A lysine on one strand of the target reached into the starting antibody's light chain, held by both a salt bridge and a hydrogen bond. The target was ATP-dependent DNA helicase II from Mycobacterium, possibly a single domain of it, and the binder was an antibody Fv. Every structure and binding outcome here was computed, not measured.

Target sequence: MSGAGRFGSARPSPTRSGASRRPLLVLQVGDRVTHDKYGLGRVEEVSGVGESAMSLIDFGSSGRVKLMHNHAPVTKL

Starting design: VH: EVQLVQSGAEVKKPGESLKISCKGSGYTFTDYYISWVRQMPGKGLEWMGFIDPDEGGTNYAPSFQGQVTISADKSISTAYLQWSSLKASDTAMYYCARQPGGLDFGEMDSWGQGTLVTVSS VL: DIQMTQSPSSLSASVGDRVTITCRASQSVYKQLAWYQQKPGKAPKLLIYAASNLASGVPSRFSGSGSGTDFTLTISSLQPEDFATYYCQQGAGFTDTFGQGTKVEIK

The two are predicted to dock like this:
Amino acid sequence: MSGAGRFGSARPSPTRSGASRRPLLVLQVGDRVTHDKYGLGRVEEVSGVGESAMSLIDFGSSGRVKLMHNHAPVTKL
Amino acid sequence: EVQLVQSGAEVKKPGESLKISCKGSGYTFTDYYISWVRQMPGKGLEWMGFIDPDEGGTNYAPSFQGQVTISADKSISTAYLQWSSLKASDTAMYYCARQPGGLDFGEMDSWGQGTLVTVSS
Amino acid sequence: DIQMTQSPSSLSASVGDRVTITCRASQSVYKQLAWYQQKPGKAPKLLIYAASNLASGVPSRFSGSGSGTDFTLTISSLQPEDFATYYCQQGAGFTDTFGQGTKVEIK
């Protein structure tokens, strides 16, 4: 089922797995990141280890989001 | 249509183990986190934690860390909540709910019907 | 953890009344706030996400507003099916948290 983005408040699909043989993205407090939709962000907090590692990232007016490092759709600068 | 179907009610004694399930259908299971929410009799909602069912990463509320285990088997689109040793204070309704991960707001947009767990001697 | 405090804890209202429920966060949650409705014996149902967006299938008499620490759910003309308990939930921190709930009862 799709269509939310055609007829009302758009909700993009959740972060799809971008898994590849490349090393997983590792984020640390203070890292600057970019996202195609949300622009520039800064990692403010990190929690957890391994597959449970996650960050809180501040994208300014776009909001503060949490994401697992394994599914981080951001580019580290 | 999106559905989360939970396992049936449980009546247990203190000290027993328990694993309850939440099966998702009508969507790509690994695209969403699954949260577990406790509601004690007559009380409000308490978020317990979530799992990313694609890779198994978990995040627990502090009061539930070490008290329960959240797991998933993506091959059968099922998440689990499990206790190694139940206490009478674990008597509650337990809901699973789907929430977007990543950069979306993490609202719980679809809920299971709940599993009543009763722990008494 | 970010604490969410709802006000009032309960209220009595008549069909047709305008109902306002508030939710205050202990620190900024930006727009990362959702509202849920729960009827006795039923699972919660999402009403509002991202502070002000109406979830699919939710009647337009429901609206949400606010950002930062202060948020409001409004029911513009209360209907018989709206007597329920309402919860806010923040998603800005590592742990999500719910408000304690607001019970809306028949006057």
């Amino acid at each position: 089922m799709s269509g939310a983005g055609r007829f009302g408040s758009a909700r993009p699909s959740p972060t799809r797995s971008g898994a590849s043989r490349r090393p997983l993205l590792v984020l640390q407090v203070g890292d600057r990141v970019t996202h195609d939709k949300y622009g520039l962000g800064r990692v403010e907090e990190v929690s957890g280890v391994g597959e449970s590692a996650m960050s809180l990232i501040d994208f300014g007016s776009s909001g503060r989001v949490k994401l697992m490092h394994n599914h981080a759709p951001v580019t580290k600068l | 249509e999106v559905q989360l179907v939970q396992s049936g009610a449980e009546v247990k004694k203190p000290g027993e183990s328990l694993k309850i399930s939440c099966k998702g259908s009508g969507y790509t299971f690994t695209d969403y986190y699954i949260s577990w929410v406790r509601q004690m009799p007559g009380k409000g909602l308490e978020w317990m934690g979530f799992i990313d069912p694609d890779e198994g990463g978990t995040n627990y509320a502090p009061s539930f860390q070490g008290q329960v285990t959240i797991s998933a088997d993506k091959s059968i689109s099922t998440a689990y909540l499990q206790w190694s040793s139940l206490k009478a204070s674990d008597t509650a309704m337990y809901y699973c709910a789907r929430q977007p991960g990543g950069l979306d707001f993490g609202e719980m947009d679809s809920w299971g019907q709940g599993t009543l767990v009763t722990v008494s001697s | 953890d970010i604490q969410m405090t709802q006000s009032p804890s309960s209220l009595s209202a008549s069909v047709g009344d305008r109902v306002t429920i508030t939710c205050r966060a202990s620190q900024s949650v930006y727009k990362q706030l959702a509202w849920y409705q729960q009827k006795p014996g039923k699972a919660p149902k999402l009403l509002i996400y991202a502070a002000s967006n109406l979830a699919s299938g939710v009647p337009s008499r429901f609206s949400g507003s606010g950002s930062g620490t202060d948020f409001t759910l409004t029911i513009s003309s209360l209907q018989p099916e709206d007597f329920a308990t309402y919860y806010c939930q923040q998603g800005a921190g590592f742990t999500d948290t719910f408000g304690q709930g607001t019970k809306v009862e028949i006057k």

Numbering runs sequentially along each chain. Binder residues carry VH or VL, and unprefixed residues belong to the target. The lysine, K66, paired with VL D96 and the backbone of VL G93. Nearby, VL F94 lay across E45, V46, S47, M54, S55 and L56, while VH L103 nestled among H35, Y38, V65, L67 and P73.

The first candidate, VH F50V with VH T58W, lowered predicted affinity. In CDR-H2, VH F50 had covered M54 and M68, and the backbone of VH T58 had hydrogen-bonded to S52. No reliable pose emerged, so lost cover over the methionines and crowding by tryptophan were only possible causes.

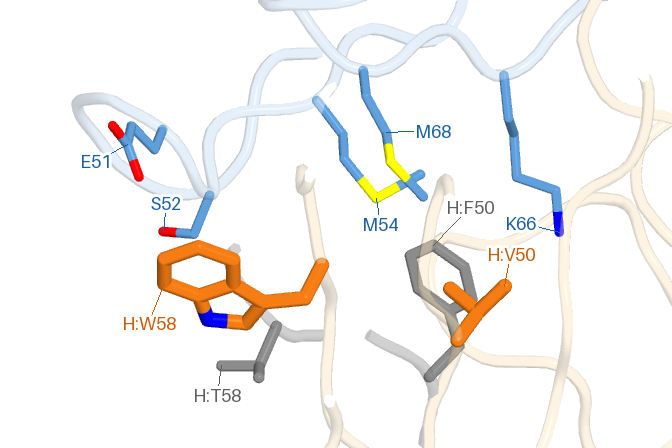
VH F50V and VH T58W near S52, M54 and M68, with old side chains gray, new ones orange and target residues blue. Each close-up shows one of several predicted models, with close polar atoms joined by dashes; some don't hold up in repeat predictions, and the text doesn't count them.

In the presence of VH F105I and VL G91L, modelled binding appeared enhanced. VH F105, in CDR-H3, had made no stable contact. In a shifted pose, isoleucine lay against K66 and L67 and formed a backbone-to-backbone hydrogen bond with K66. VL L91 added its own backbone bond to K66, and VH D104 gained contacts with R6, V65 and K66. Closer pairing with this strand probably helped, and both mutations entered the working design.

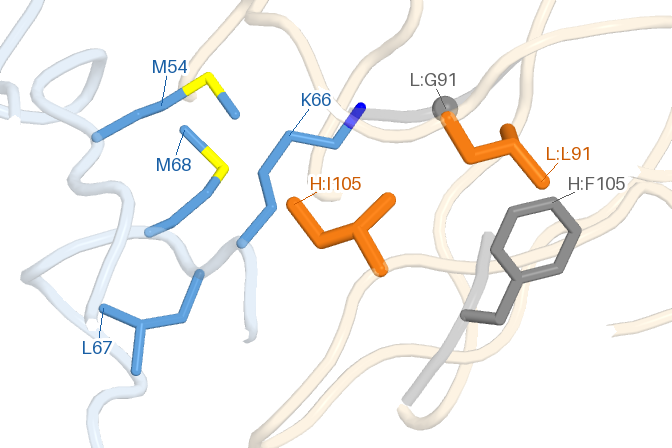
VH F105I and VL G91L near K66 and L67, with the old binder laid onto the new pose.

The binder with VH G106F and VL F94W was expected to bind less avidly than the working design. VH F106 reached R11 and P14, where glycine had only grazed the target. VL W94 gained K66 but lost V46, and the shifted binder gave up contacts with M68, N70 and S52. The larger rings seemed to gain contacts at the expense of others.

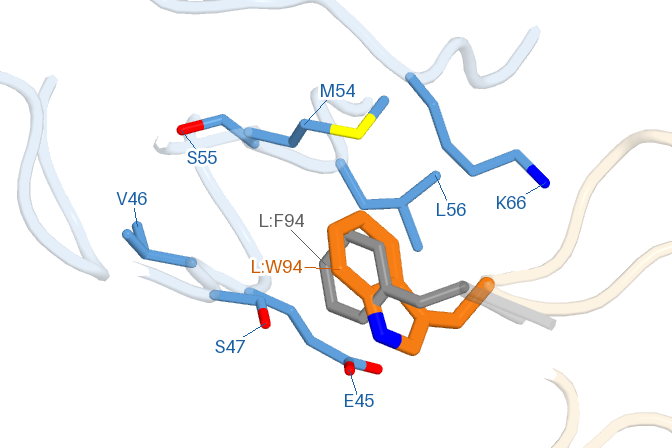
VL F94W beside E45, V46, S47, M54, L56 and K66.

According to the model, VH R98S with VH G106I likely diminished binding greatly. Neither CDR-H3 position had held the target firmly, and neither did afterward. Yet the pose moved, and VH L103 lost H35 and P73, suggesting an indirect effect on loop shape.

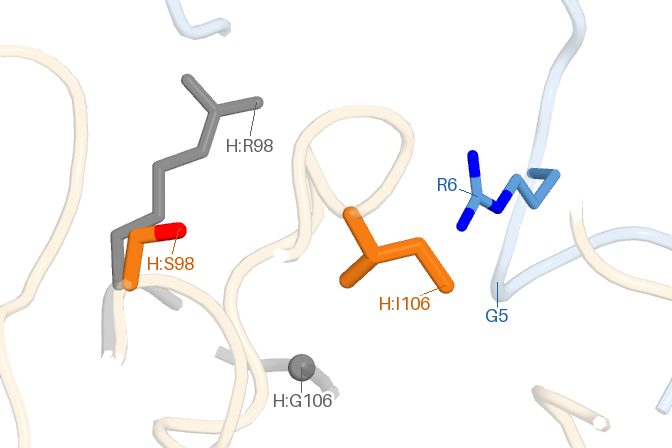
VH G106I and VH R98S near G5 and R6, with the old binder laid onto the new pose.

VH D54S with VL Q32W cut predicted affinity sharply. VH D54 had rested against H71, and VL Q32 had hydrogen-bonded to the backbone of R64. Tryptophan may have been too bulky to replace that small polar contact, but without a dependable pose the cause stayed open.

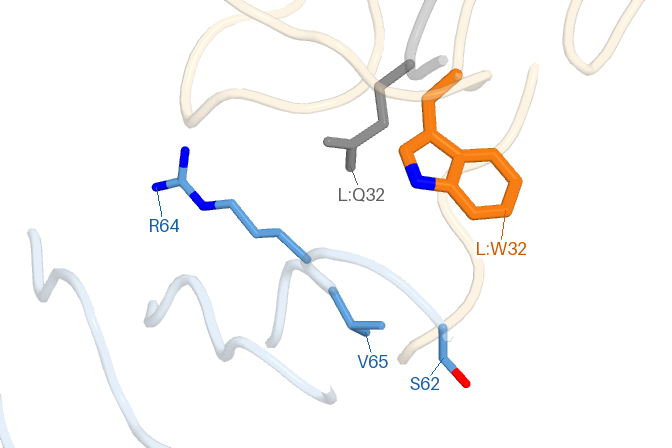
VL Q32W near S62, R64 and V65.

With VH G56Y and VH G106D, computed binding appeared diminished. The glycines had brushed E51 and the R6/R11 pair, respectively. Neither replacement found a steady partner, despite the arginines near the new aspartate. VH L103 slid from H35 and P73 toward S62, G63 and R64, perhaps because the loops needed glycine's flexibility.

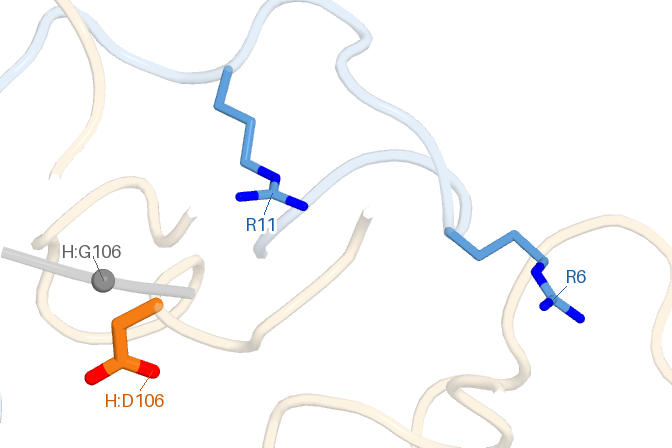
VH G106D near R6 and R11.

A candidate carrying VH Y32F and VH R98K was predicted to bind less avidly than the working design. VH F32 settled on P12, whereas tyrosine had skimmed R11 and S13, and VH K98 made no steady contact, like the arginine before it. Though both mutations were conservative, the pose shifted and VH D104 lost R6, V65 and K66, a plausible cost.

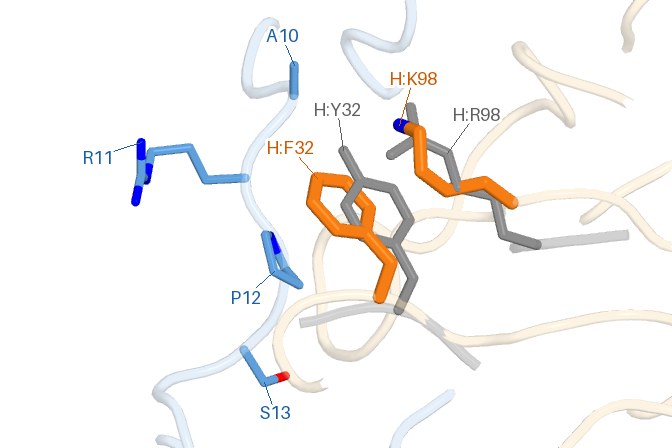
VH Y32F and VH R98K near R11, P12 and S13.

By the model's account, VH D31S with VH P100Y likely enhanced binding. Proline had touched only R11; VH Y100 lay against R11 and P14 and hydrogen-bonded to the backbone of P12. VH S31 made a backbone bond to R16, where aspartate had made only glancing contacts. Aromatic rings pack well on proline and arginine, which may have offset two lost salt bridges to R6. Both mutations were kept.

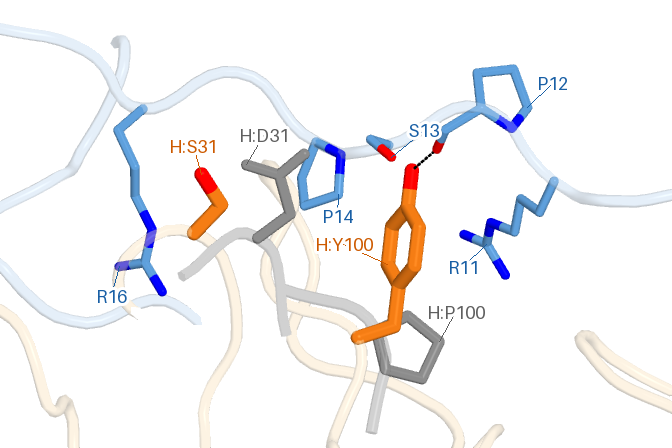
VH P100Y and VH D31S along R11, P12, P14 and R16.

Combining VH I105A with VL F94W lowered predicted affinity steeply. Alanine lost the isoleucine's hold on K66 and L67 and merely grazed R6. Tryptophan again traded V46 for K66, while VH Y33 and VH F50 left M68. Alanine was probably too small to seat the loop, though tryptophan could have shared the blame.

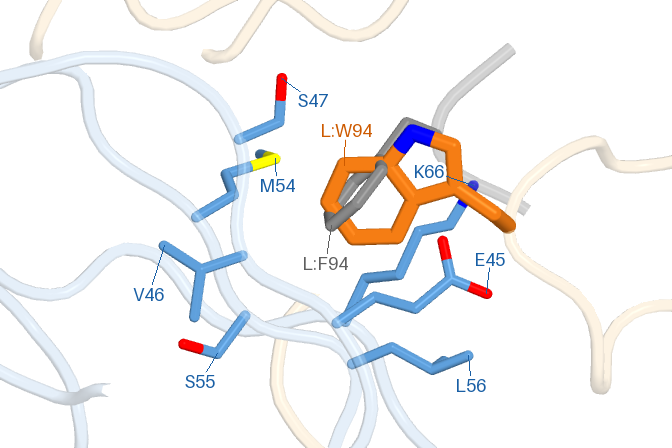
VL F94W against E45, S47, M54, L56 and K66.

With VL Y30D and VL L91Q, modelled binding appeared much diminished, and no credible pose remained. VL Y30 had both packed against and hydrogen-bonded to R64, while the backbone of VL L91 had bonded to K66. Aspartate offered R64 a complementary charge, but perhaps could not replace the ring's broad surface.

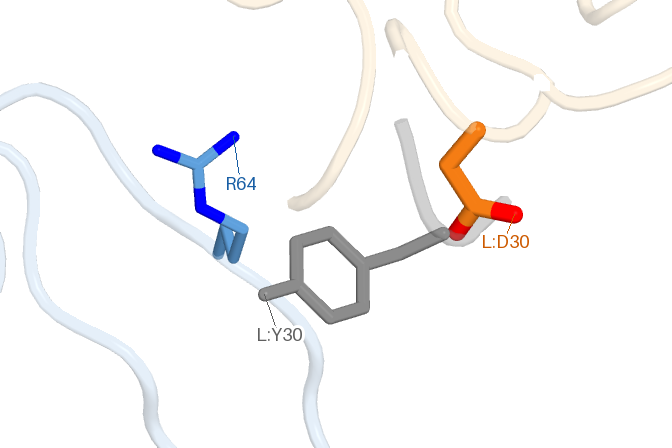
VL Y30D beside R64.

The binder with VH Y100P and VH I105P was expected to bind far less avidly than the working design. It adopted a different pose, losing the tyrosine's contacts with R11, P12 and P14 and the isoleucine's with K66 and L67. Proline lacks a backbone amide hydrogen and restricts loop shape, so VH P105 was likely ill suited to pairing with a strand.

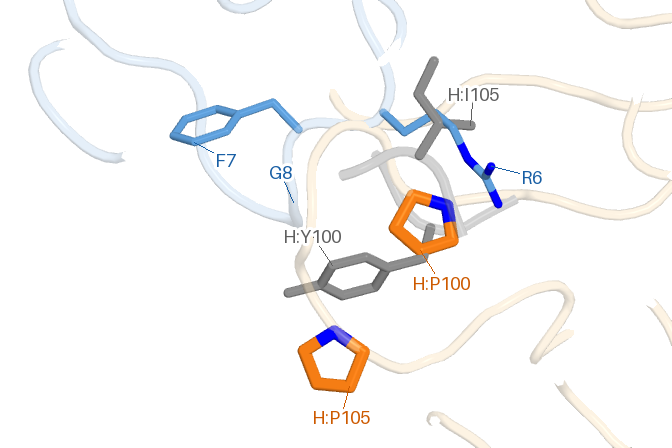
VH I105P and VH Y100P near R6, F7 and G8, with the old binder laid onto the new pose.

The model indicated that VH N59I with VL G93H likely weakened binding greatly. VH N59 had lain against M54, and VL G93 had supplied a backbone bond to K66. Histidine may not have fitted where glycine sat in CDR-L3, but no pose was trustworthy enough to tell.

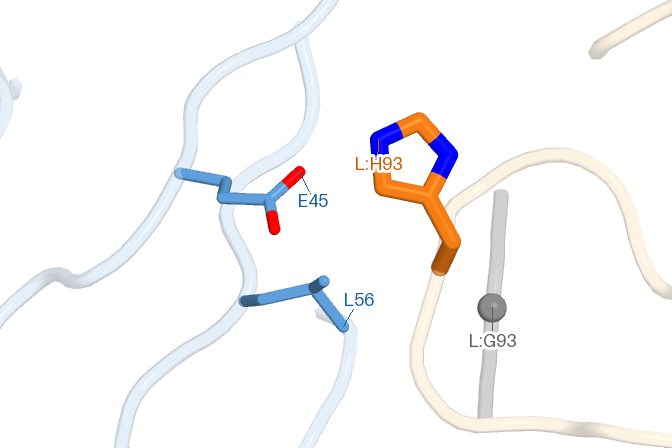
VL G93H near E45 and L56.

VH L103T with VH I105Y brought a large drop in predicted affinity. Threonine kept L67 and P73 and gained a backbone bond to Y38, but lost H35 and V65. Tyrosine hydrogen-bonded to K66, yet gave up the backbone pairing and L67. The new polar contacts apparently did not repay the lost packing.

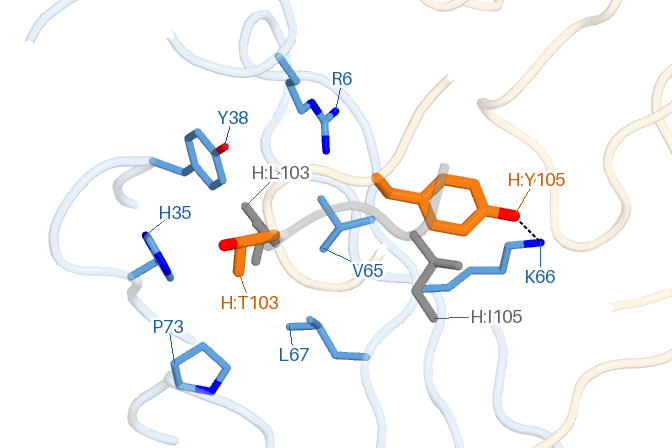
VH L103T and VH I105Y among H35, Y38, V65, K66, L67 and P73.

In the presence of VH G56N and VH Y100M, computed binding appeared weaker. Asparagine found no stable partner where glycine had brushed E51. Methionine touched S9 instead of R11, P12 and P14, and contacts from VH Y32 and VL Y49 also vanished. A flexible chain seemed a poor substitute for the flat ring.

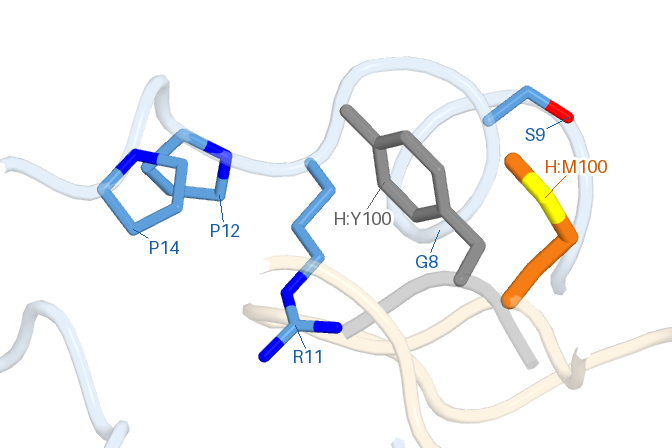
VH Y100M near S9, R11, P12 and P14.

A candidate with VH Y32S and VH Y100G was predicted to bind much less avidly than the working design. VH Y32 had hydrogen-bonded to S13 and shared P14 with VH Y100. Neither small replacement held the target, suggesting that the two rings had together anchored its proline-rich loop.

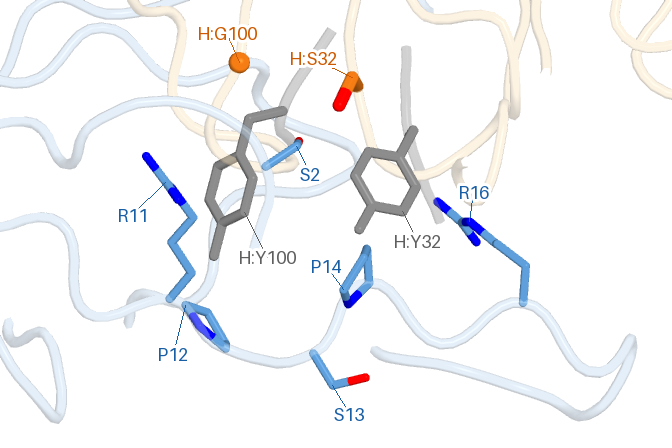
VH Y100G and VH Y32S along R11, P12, S13 and P14.

From the model's results, VH S31F with VH Y33W likely diminished binding. VH F31 lost the serine's backbone bond to R16. VH W33 contacted M54 and K66, abandoning the tyrosine's hold on R16 and M68, and VH F50 also left M68. Extra bulk in CDR-H1 seemed to displace useful contacts.

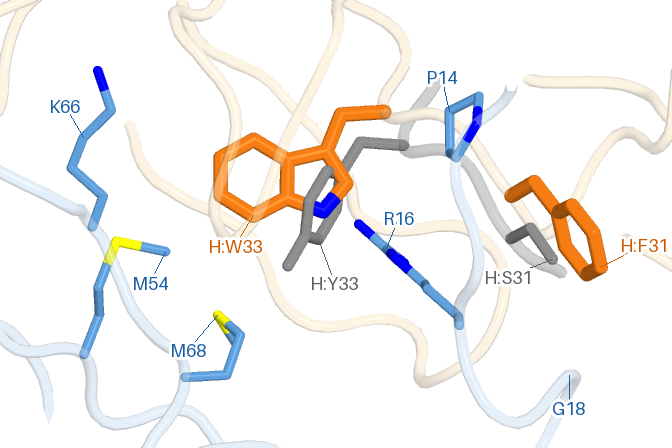
VH Y33W and VH S31F near R16, M54, K66 and M68.

VH E55G with VH L103Y raised predicted affinity. Tyrosine gave up the leucine's wider hydrophobic contacts, but packed against H35 and K37 and made a backbone bond to H35. Glycine relinquished glutamate's packing on N70, which VH D52 now hydrogen-bonded, and CDR-L2 gained S9. Removing a negative charge near E51 may also have helped. The contributions could not be separated, and both mutations joined the working design.

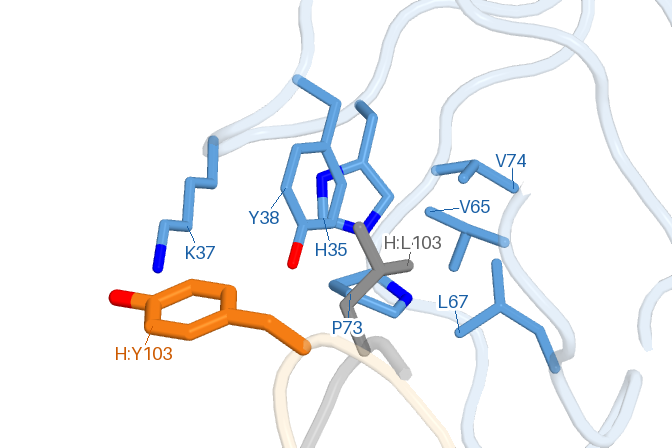
VH L103Y near H35, K37, Y38 and L67.

With VH Y103L and VH I105P, modelled binding appeared greatly diminished. Leucine recovered its old contacts, including V65, L67 and P73, but proline again lost K66 and L67. Since leucine had served in earlier working designs, proline was the likelier cause.

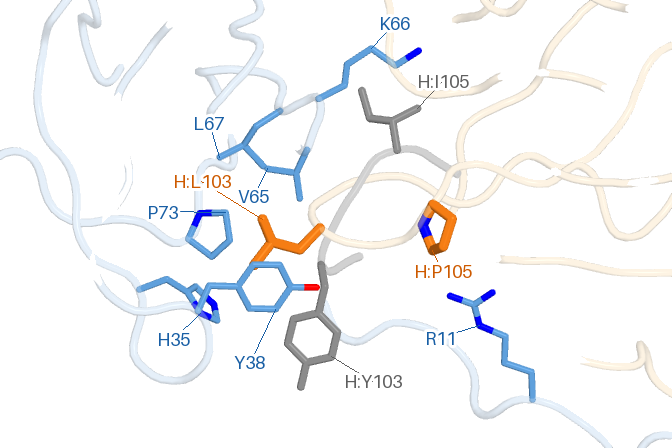
VH Y103L and VH I105P near H35, Y38, K66 and L67.

The best design overall carried VH D31S, VH E55G, VH P100Y, VH L103Y, VH F105I and VL G91L. It was predicted to bind far better than the start, with moderate confidence in its interface.

Final design: VH: EVQLVQSGAEVKKPGESLKISCKGSGYTFTSYYISWVRQMPGKGLEWMGFIDPDGGGTNYAPSFQGQVTISADKSISTAYLQWSSLKASDTAMYYCARQYGGYDIGEMDSWGQGTLVTVSS VL: DIQMTQSPSSLSASVGDRVTITCRASQSVYKQLAWYQQKPGKAPKLLIYAASNLASGVPSRFSGSGSGTDFTLTISSLQPEDFATYYCQQLAGFTDTFGQGTKVEIK

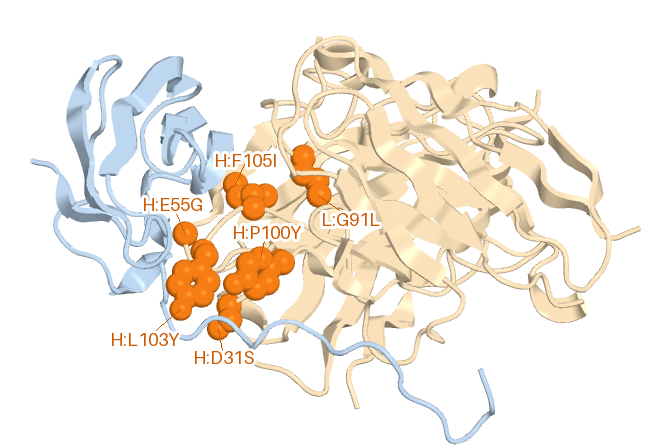
The whole final complex, with the target pale blue, the binder pale orange and side chains that differ from the start as orange spheres.

Because mutations came in pairs, single-position preferences remained inferences. The predictions favored surrounding K66, with isoleucine at VH 105 pairing with its backbone, glycine at VL 93 and aspartate at VL 96. They favored tyrosines at VH 32 and VH 100 for the R11 to P14 stretch, at VH 103 for H35 and K37, and at VL 30 for R64. Phenylalanines at VH 50 and VL 94 covered the surface around M54, while acidic VH D104 and VH E107 met R11.

The predictions disfavored shrinking those aromatic anchors, placing tryptophan at VL 94 or VH 33, and putting proline, alanine or tyrosine at VH 105. They also argued against replacing VH R98 or the glycines at VH 56 and VH 106, which made little contact themselves but may have shaped the loops that did.